The target was dihydrofolate reductase from Bacillota, with the sequence: MKNLYMIVAMTEKTRAIGKNNDMLYHLPEDLKYFKQTTQGHTIVIGYNTYMSFPKRPLPNRKNIVLTRKNRVIEGVEILHSIEEVLDYAKVHSEEQIFICGGDTIYEQFMPYVSKLYLTVIEEETPVEAEAFFPEVDTDVWKKTEENPSKEWNGTTPNYTFTVWEKR

The starting antibody Fv, numbered sequentially along each chain, was: VH: EVQLQQSGAELVRPGALVKLSCKASGFTISSHYLHWVKQRPEQGLELIGWINIAIRKTIYDPKFQDKASITADTSSNTAYLQLSSLTSEDTAVYYCARLGMFGRLYWGQGTTLTVSS VL: DIKMTQSPSSMSASLGESVTITCKASRDISDALSWYQQKPWKSPKTLIYYADDLADGVPSRFSGSGSGQDYSLTISSLESDDTATYYCLQDEKLLFTFGSGTKLELK

Here is the predicted structure of the unmutated complex.
């Protein structure tokens, strides 16, 4: 789908993204990048990941929550399946739609997205994680942008903003 | 609801050692940054250090490297600040704080430590 | 090490007025700035985080703005309950640094 993308921060070696439905690292520049990249567009996010945000719905963008349960959340459109999200993307072809996780959501949408926004975090030791991003097959995906983070600090690992497109 | 319940006030002698506690509810300390902050009377706030078990790091501000020890017990969901070789300069209120997404801090109520002969 | 320069150190203002408190970081902090209200003998209360996000339960008369190195807290329509000391904090680095504080008193 030309208008369907994924955005995530993950560790380089293990592709770790979270534990207890929360992010592993505090990366303010990446949070700013996330807000700027998705602002004015549509996000699709799993229920547990949505509920982990301190401010809901995320402002200045359309929030779609993907859940199999019959839920009503004020200010949020609820969709119940991958097929419903794909149908939404077809009908709203002018919108840019970002899949924001969690891990099962990323795995399910990988075959359908056209662009990956991956923040890749260097790690020296394995982190304790419960959620992971699916493998990125480099025979299918080509890195088209690579920009290191502006700030390095001794208490946070170095990371790189990357954009990937299908070959 | 995120809450941090700190241990009660302490009155100790110079040269002693004290261990302050910070019990978390509404979240699991093993997957979040937990910080300790010092505020001396009529003075500003200064960071002591932080712990994050998931990334296996405990980091101290250089001023507290030889003063403070930060630990956590995941089974009791409690973080600890140990202060050694106490002097009058250690008389302060000590806060624990959980760092949330987007930098939102959740503060404990503070523990008053008085170091007096 | 990121230095936070907060001004003014103190101010007096009348009920219903608007005031602005500023913090300048020694380098770009990627909007990782928060504002706290502290009353005597109480822990800091989060007002604003991530430069302009209002914390739950905080009145909308509090607002944050700024980016890069320059940030502001604005309190509109001052109420007597706003008498407090206000601090900024940067969390770009996990070894937080704080502004020196602004004491606000109502006339």
């Amino acid at each position: 789908m030309k208008n369907l993308y994924m955005i995530v921060a993950m560790t380089e070696k293990t592709r770790a993204i979270g534990k207890n439905n929360d992010m592993l690292y505090h990366l303010p520049e990446d949070l700013k990048y996330f807000k700027q990249t998705t602002q004015g567009h549509t996000i699709v996010i799993g229920y547990n990941t949505y509920m982990s945000f301190p401010k809901r719905p995320l402002p200045n963008r359309k929030n779609i929550v993907l859940t199999r349960k019959n839920r009503v959340i004020e200010g949020v459109e609820i969709l119940h399946s991958i097929e419903e999200v794909l149908d939404y993307a077809k009908v709203h072809s002018e919108e840019q739609i970002f899949i924001c996780g969690g891990d099962t959501i990323y795995e399910q949408f990988m075959p359908y997205v056209s662009k990956l926004y991956l923040t890749v975090i260097e790690e020296e030791t394995p982190v304790e994680a419960e959620a992971f991003f699916p493998e990125v097959d480099t025979d299918v995906w080509k890195k088209t942008e690579e920009n290191p983070s502006k700030e390095w600090n001794g208490t946070t690992p170095n990371y790189t903003f990357t954009v990937w497109e299908k070959r | 609801e995120v809450q941090l319940q700190q241990s009660g006030a302490e009155l100790v002698r110079p040269g002693a050692l004290v261990k302050l506690s910070c019990k978390a509810s509404g979240f699991t300390i093993s997957s979040h940054y937990l910080h300790w902050v010092k505020q001396r009377p009529e003075q500003g706030l200064e960071l002591i250090g932080w712990i994050n078990i998931a990334i296996r790091k405990t980091i101290y501000d250089p001023k507290f490297q030889d003063k403070a020890s930060i630990t956590a017990d995941t089974s009791s969901n409690t973080a600890y600040l140990q202060l050694s070789s106490l002097t009058s300069e250690d008389t302060a209120v000590y806060y624990c704080a959980r760092l949330g997404m987007f930098g939102r801090l959740y503060w404990g109520q503070g523990t008053t430590l008085t170091v007096s002969s | 090490d990121i230095k936070m320069t907060q001004s003014p150190s103190s101010m007096s203002a009348s009920l219903g007025e608007s005031v602005t408190i500023t913090c300048k970081a020694s380098r770009d902090i990627s909007d990782a700035l928060s504002w706290y209200q502290q009353k005597p003998w109480k822990s800091p209360k989060t007002l604003i985080y991530y430069a302009d996000d209002l914390a739950d339960g905080v009145p909308s008369r509090f607002s944050g703005s700024g980016s890069g190195q320059d940030y502001s807290l604005t309190i509109s329509s001052l109420e007597s309950d706003d008498t407090a000391t206000y601090y900024c904090l940067q969390d770009e680095k996990l070894l937080f640094t704080f502004g020196s504080g602004t004491k606000l008193e109502l006339k």

All structures and outcomes described here came from computed predictions rather than from measurements.

The first variant swapped heavy Arg56 to Val, replacing a CDR-H2 residue that hydrogen-bonded to the backbone of target Pro126. As modeled, the swap appeared to leave binding about the same, and the starting design remained the running best. Valine only grazed Pro126, which suggested that the lost hydrogen bond had contributed little.

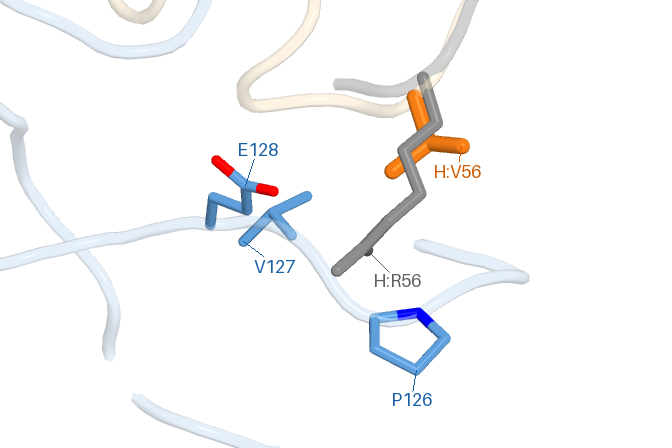
Heavy Arg56 to Val beside target Pro126, Val127 and Glu128, with the old side chain gray, the new one orange and the target blue. These views use one predicted model apiece and draw its polar contacts as dashes; the discussion ignores those that don't recur across predictions.

The next swap was heavy Tyr33 to Trp in CDR-H1, where tyrosine lay against target Tyr25 and His26 and hydrogen-bonded to the His26 backbone. Of the two designs, the better predicted binder was the running best. Tryptophan kept the packing but not the hydrogen bond, and heavy Ser31 lost its hold on target Asn20. The larger ring, lacking a hydroxyl, may have disturbed how the loop sat.

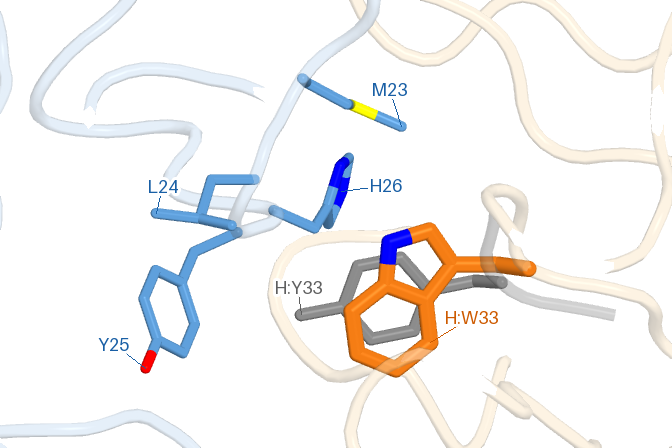
Heavy Tyr33 to Trp, with target Met23, Leu24, Tyr25 and His26.

Light Glu92 to Tyr altered a CDR-L3 residue that only brushed target Pro28, Glu29 and Glu151. Against the running best, the variant likely won on predicted binding, and it was carried forward. Tyrosine rested against Pro28 and Glu29 and hydrogen-bonded to the latter, although light Asp31 lost its salt bridge and packing with target Lys32. The gain plausibly came from filling a loose contact while removing a negative charge near two target glutamates.

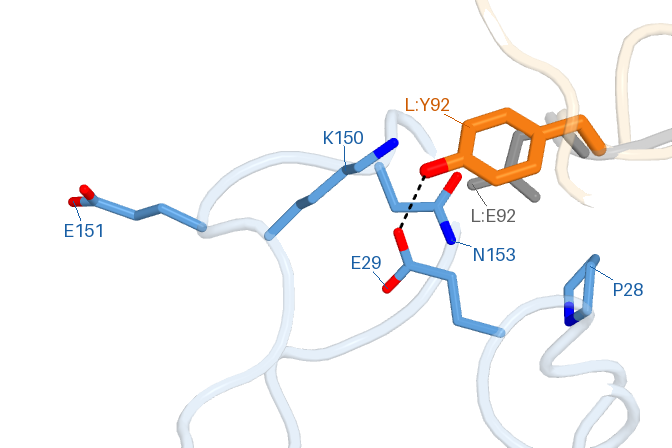
Light Glu92 to Tyr near target Pro28, Glu29 and Glu151.

Heavy Ile55 to Leu reshaped a CDR-H2 side chain lying against target Tyr25 and Val127. The modeled bond with the target was about as strong as in the running best, so isoleucine stayed. Leucine touched the same residues, suggesting that this hydrophobic patch accepted either shape. The salt bridges from heavy Arg98 to target Asp22 and from light Asp53 to target Lys55 disappeared without evident cost.

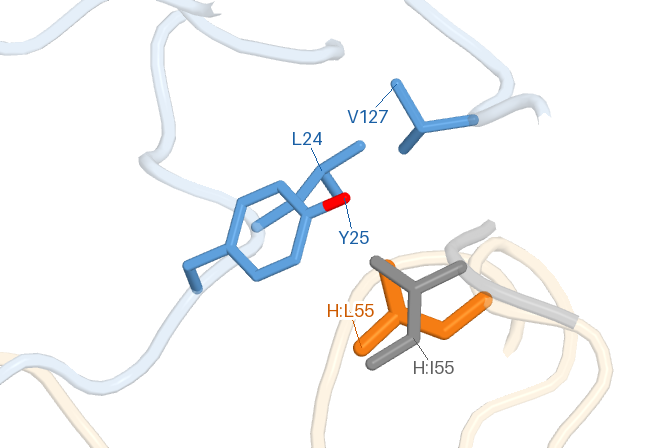
Heavy Ile55 to Leu, with target Leu24, Tyr25 and Val127.

Heavy Ser30 to Thr was paired with heavy Tyr33 to Gly. The serine had skimmed target Lys19 and Asn20, while the tyrosine had engaged target Tyr25 and His26. Predicted affinity fell far below that of the running best. Neither new residue made a lasting contact, and the contacts of heavy Ser31 and Arg56 also suffered. Loss of the aromatic ring was the likeliest cause, though the swaps were not separated.

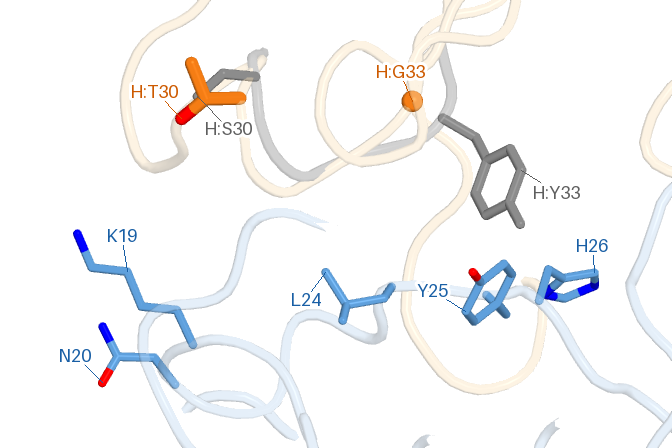
Heavy Tyr33 to Gly and Ser30 to Thr, with target Lys19, Asn20, Tyr25 and His26.

Another variant combined heavy Arg98 to Lys in CDR-H3 with light Leu94 to Asn in CDR-L3. The arginine had formed a salt bridge with target Asp22, and the leucine had leaned on target His26. In the model, binding appeared essentially unaffected, and neither swap was kept. Lysine preserved the salt bridge, asparagine hydrogen-bonded to the backbone of target Thr155, and heavy Asn52 and Ile55 reached target Leu24. These gains may have offset the lost leucine packing.

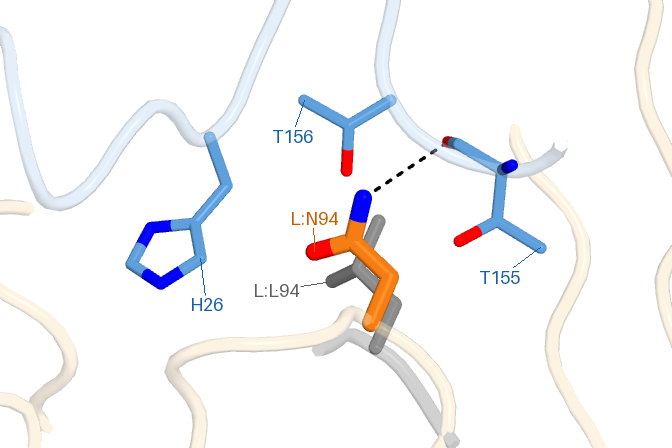
Light Leu94 to Asn near target His26, Thr155 and Thr156.

Heavy Arg104 to Leu in CDR-H3 and light Leu94 to Asp replaced residues that rested on target Pro54 and His26, respectively. Between this variant and the running best, the prediction favored the running best. The new leucine had no stable partner, while aspartate left His26 to hydrogen-bond with target Thr155 and Thr156. Packing on target Asn20, Met23 and Leu31 was also reduced. The added polar contacts apparently failed to repay these losses, though either swap could have been responsible.

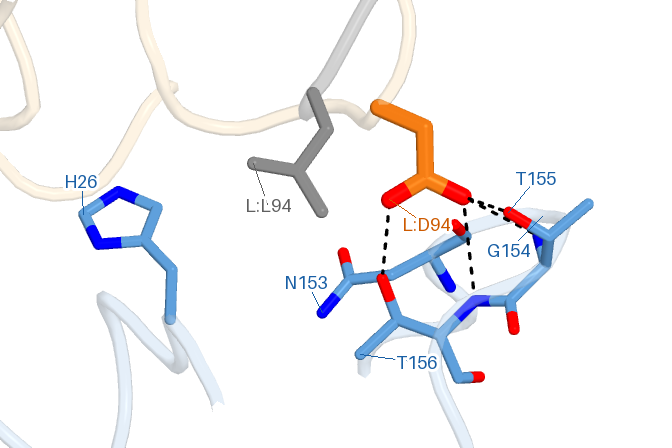
Light Leu94 to Asp, with target His26 and Asn153 through Thr156.

Heavy Trp50 to Thr came with heavy Phe102 to Val. The CDR-H2 tryptophan had scarcely reached target Thr155, whereas the CDR-H3 phenylalanine had sat against target Leu31 and Pro54. Against the running best, the pair likely lost on predicted binding by a wide margin. The complex could not be modeled with confidence, leaving no contacts to interpret. Valine may have been too small for the hydrophobic site, or the tryptophan may have supported the antibody's own loops.

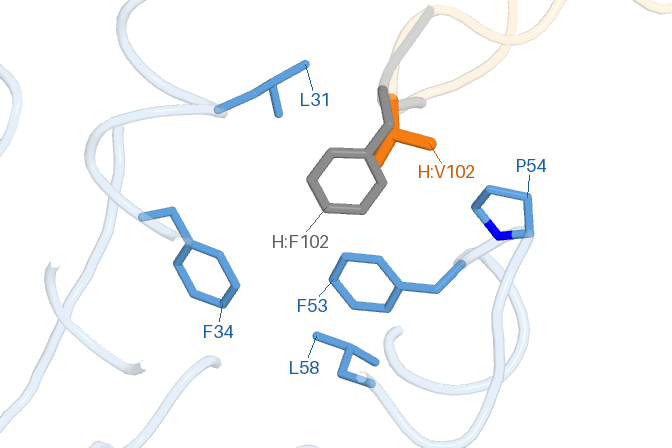
Heavy Phe102 to Val, with target Leu31, Phe34, Phe53, Pro54 and Leu58.

Light Tyr49 to Trp was combined with light Tyr92 to Lys. The first tyrosine, in the framework, had touched target Pro54, and the second had covered target Pro28 and Glu29. The computed bond with the target was far weaker than in the running best. Yet tryptophan contacted both Pro54 and target Lys55, and lysine formed a salt bridge with Glu29. Charge pairing may have been a poor substitute for ring packing, but the contacts neither explained so large a drop nor singled out one swap.

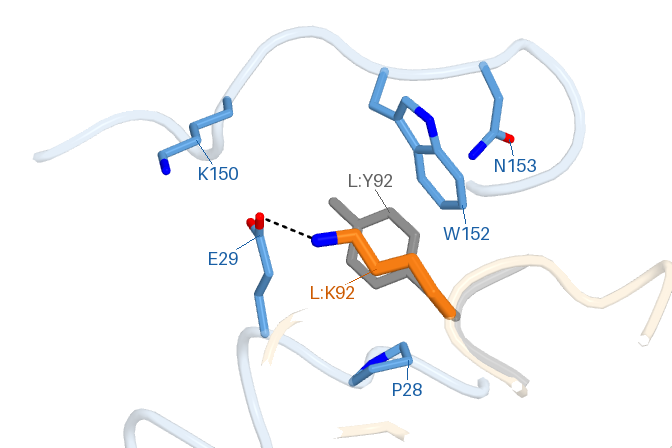
Light Tyr92 to Lys near target Pro28, Glu29 and Lys150.

Heavy Ser31 to Trp enlarged a CDR-H1 residue that touched target Lys19 and Asn20 and hydrogen-bonded to the latter. Predicted affinity was roughly maintained, and the running best stood. Tryptophan gave up Asn20 and spread across target Lys19, Leu24, Glu128 and Ala129, while heavy Met101 lost target Met23. There seemed to be room for bulk here, but no net reward for it.

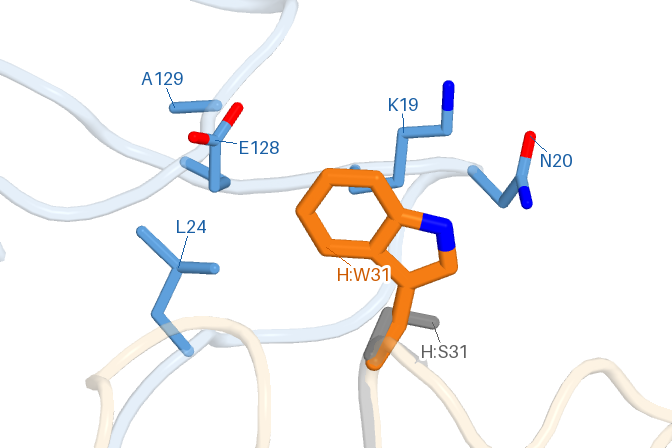
Heavy Ser31 to Trp, with target Lys19, Asn20, Leu24, Glu128 and Ala129.

Heavy Phe102 to Asp, made alone, replaced the ring that met target Leu31 and Pro54. When modeled, it appeared to impair binding severely. Aspartate retained only Pro54, and heavy Ser31, heavy Arg98 and light Tyr49 also lost contacts. A short, charged side chain probably paid to shed its water in this nonpolar site while leaving it underfilled.

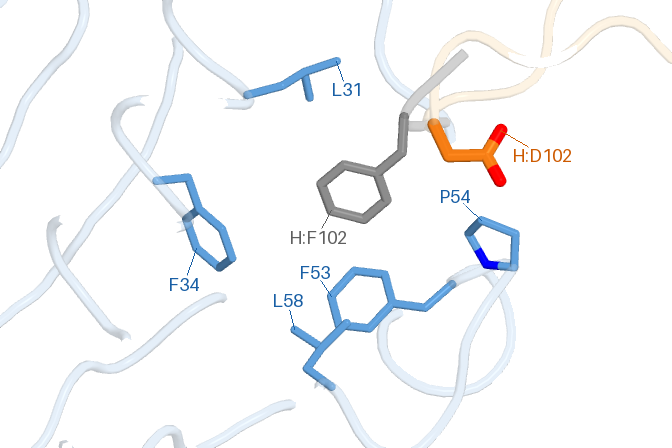
Heavy Phe102 to Asp, with target Leu31, Phe34, Phe53, Pro54 and Leu58.

Heavy Ser31 to Arg and heavy Phe102 to Trp then changed both the residue beside target Lys19 and Asn20 and the one on target Leu31 and Pro54. The better predicted binder was the variant, which became the running best. Arginine formed salt bridges with target Asp22 and Glu130, though heavy Arg98 lost its own to Asp22. Tryptophan kept the old contacts and extended to target Phe53 and Leu58. Fuller hydrophobic packing and charge complementarity could each have helped, and their shares were unresolved.

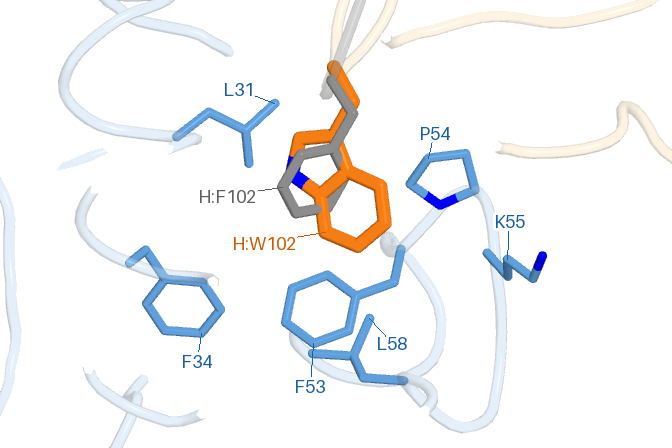
Heavy Phe102 to Trp, with target Leu31, Phe34, Phe53, Pro54 and Leu58.

Light Leu94 to Lys exchanged a side chain that now lay against target His26 and Thr155. Compared with the running best, it likely lost on modeled binding. Lysine made only glancing contact with target Thr156. Together with the earlier asparagine and aspartate variants, this suggested that the position tolerated a neutral replacement more readily than a charge of either sign.

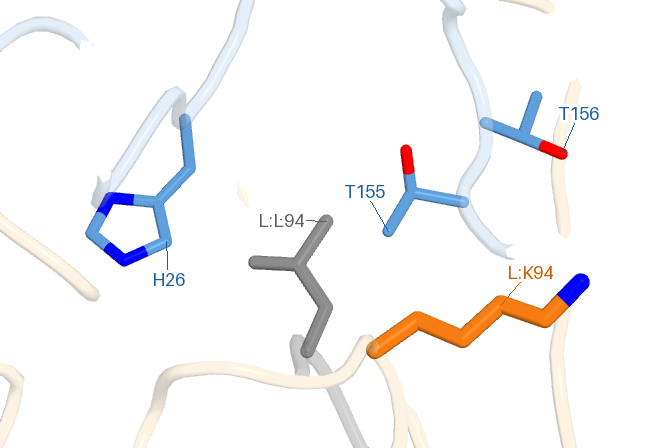
Light Leu94 to Lys near target His26, Thr155 and Thr156.

Heavy Ile59 to Ser in CDR-H2 accompanied light Asp53 to Glu in CDR-L2. The isoleucine had grazed target Thr155, and the aspartate had formed salt bridges with target Lys35 and Lys55. The predicted bond was about as strong as in the running best, which was retained. Serine remained marginal and glutamate kept both bridges, so the swaps probably changed little of the chemistry facing the target.

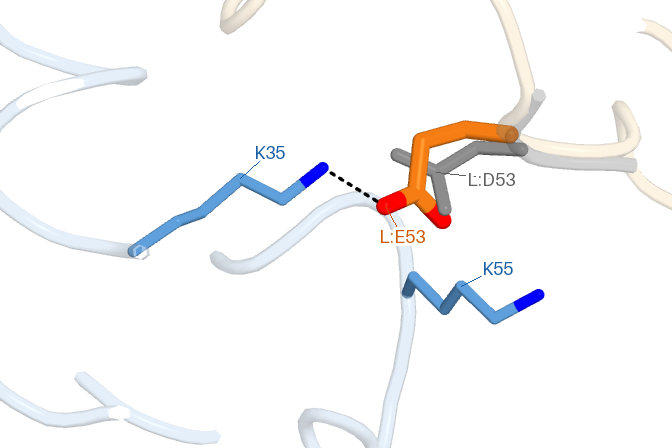
Light Asp53 to Glu beside target Lys35 and Lys55.

Heavy His32 to Gln in CDR-H1 was joined by heavy Ile55 to Phe. The histidine by then only skirted target Asn21, Asp22 and Met23, and the isoleucine still met target Tyr25 and Val127. Computed affinity held roughly level, and neither swap was adopted. Glutamine hydrogen-bonded to the Asn21 backbone and phenylalanine added target Leu24, but heavy Tyr33 lost its hydrogen bond to target His26. The gains and the loss may have canceled.

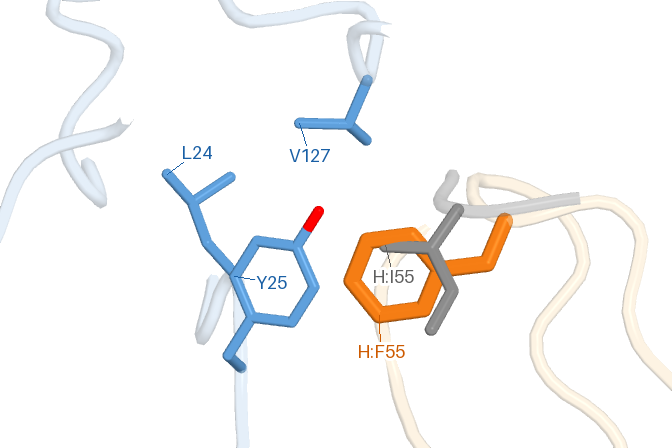
Heavy Ile55 to Phe, with target Leu24, Tyr25 and Val127.

Heavy Ala54 to Thr enlarged a CDR-H2 residue that just reached target Val127. The modeled swap appeared to make little difference to binding, so alanine stayed. Threonine settled against Val127 and heavy Leu99 gained target Met23, but these additions were presumably too modest to matter.

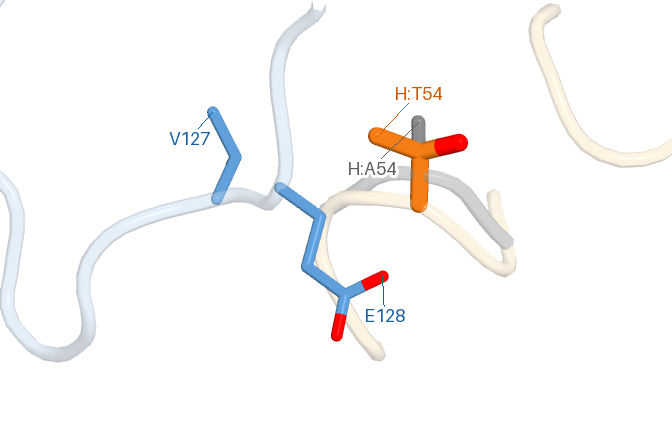
Heavy Ala54 to Thr beside target Val127 and Glu128.

Heavy Arg56 to Tyr was made with light Asp53 to Tyr. The arginine had hydrogen-bonded to the backbone of target Pro126, and the aspartate had paired with target Lys35 and Lys55. Of the two designs, the variant was predicted to bind better, and both swaps were kept. Heavy Tyr56 lay against target Thr125, light Tyr53 lay against target Lys55 and Pro59, and heavy Trp102 gained target Phe34, although light Tyr50 lost some contacts. Broad ring surfaces seemed to outweigh the polar links they replaced, but neither swap was tested alone.

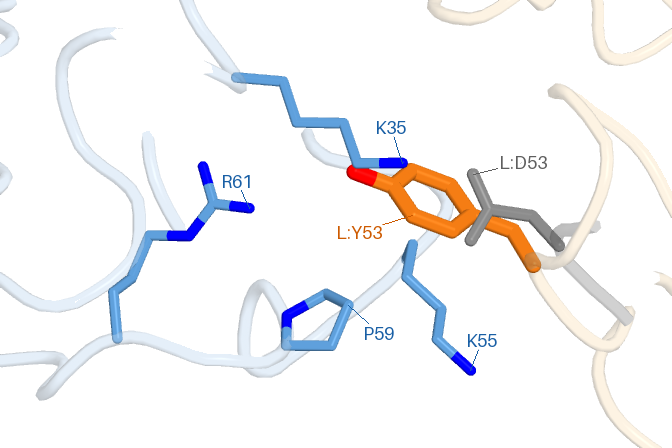
Light Asp53 to Tyr, with target Lys35, Lys55, Pro59 and Arg61.

This variant was the best overall, with a confidently modeled interface and far better predicted binding than the starting design. It carried heavy Ser31 to Arg, Arg56 to Tyr and Phe102 to Trp, together with light Asp53 to Tyr and Glu92 to Tyr, giving: VH: EVQLQQSGAELVRPGALVKLSCKASGFTISRHYLHWVKQRPEQGLELIGWINIAIYKTIYDPKFQDKASITADTSSNTAYLQLSSLTSEDTAVYYCARLGMWGRLYWGQGTTLTVSS VL: DIKMTQSPSSMSASLGESVTITCKASRDISDALSWYQQKPWKSPKTLIYYADYLADGVPSRFSGSGSGQDYSLTISSLESDDTATYYCLQDYKLLFTFGSGTKLELK

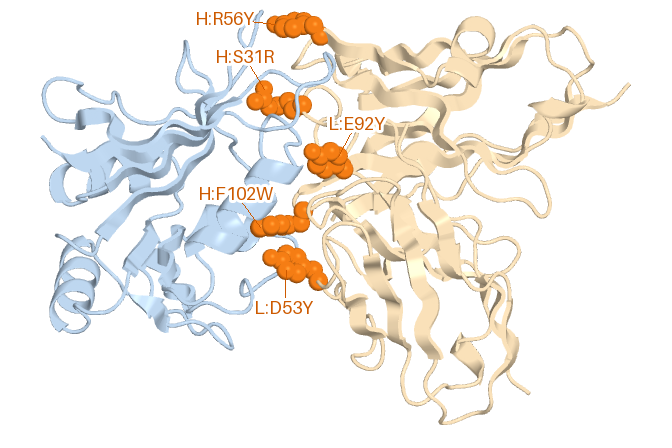
The final complex, with the target pale blue, the binder pale orange and the side chains that differ from the start as orange spheres.

Overall, the predictions favored aromatic packing: heavy Trp102 among target Leu31, Phe34, Pro54 and Leu58, heavy Tyr33 on target Tyr25 and His26, and light Tyr92 on target Pro28 and Glu29, with both tyrosines also hydrogen-bonding. They preferred an uncharged residue such as light Leu94 beside target His26. Heavy Arg31, heavy Tyr56 and light Tyr53 were favored too, though, like heavy Trp102, only within paired swaps. Heavy position 55 accepted several hydrophobic shapes, and individual salt bridges were often dispensable. The predictions argued against charge at heavy 102 or light 94 and against tryptophan at heavy 33. On the less direct evidence of paired swaps, they also disfavored small side chains at heavy 33 and 102, and replacing light Tyr49 and Tyr92 together.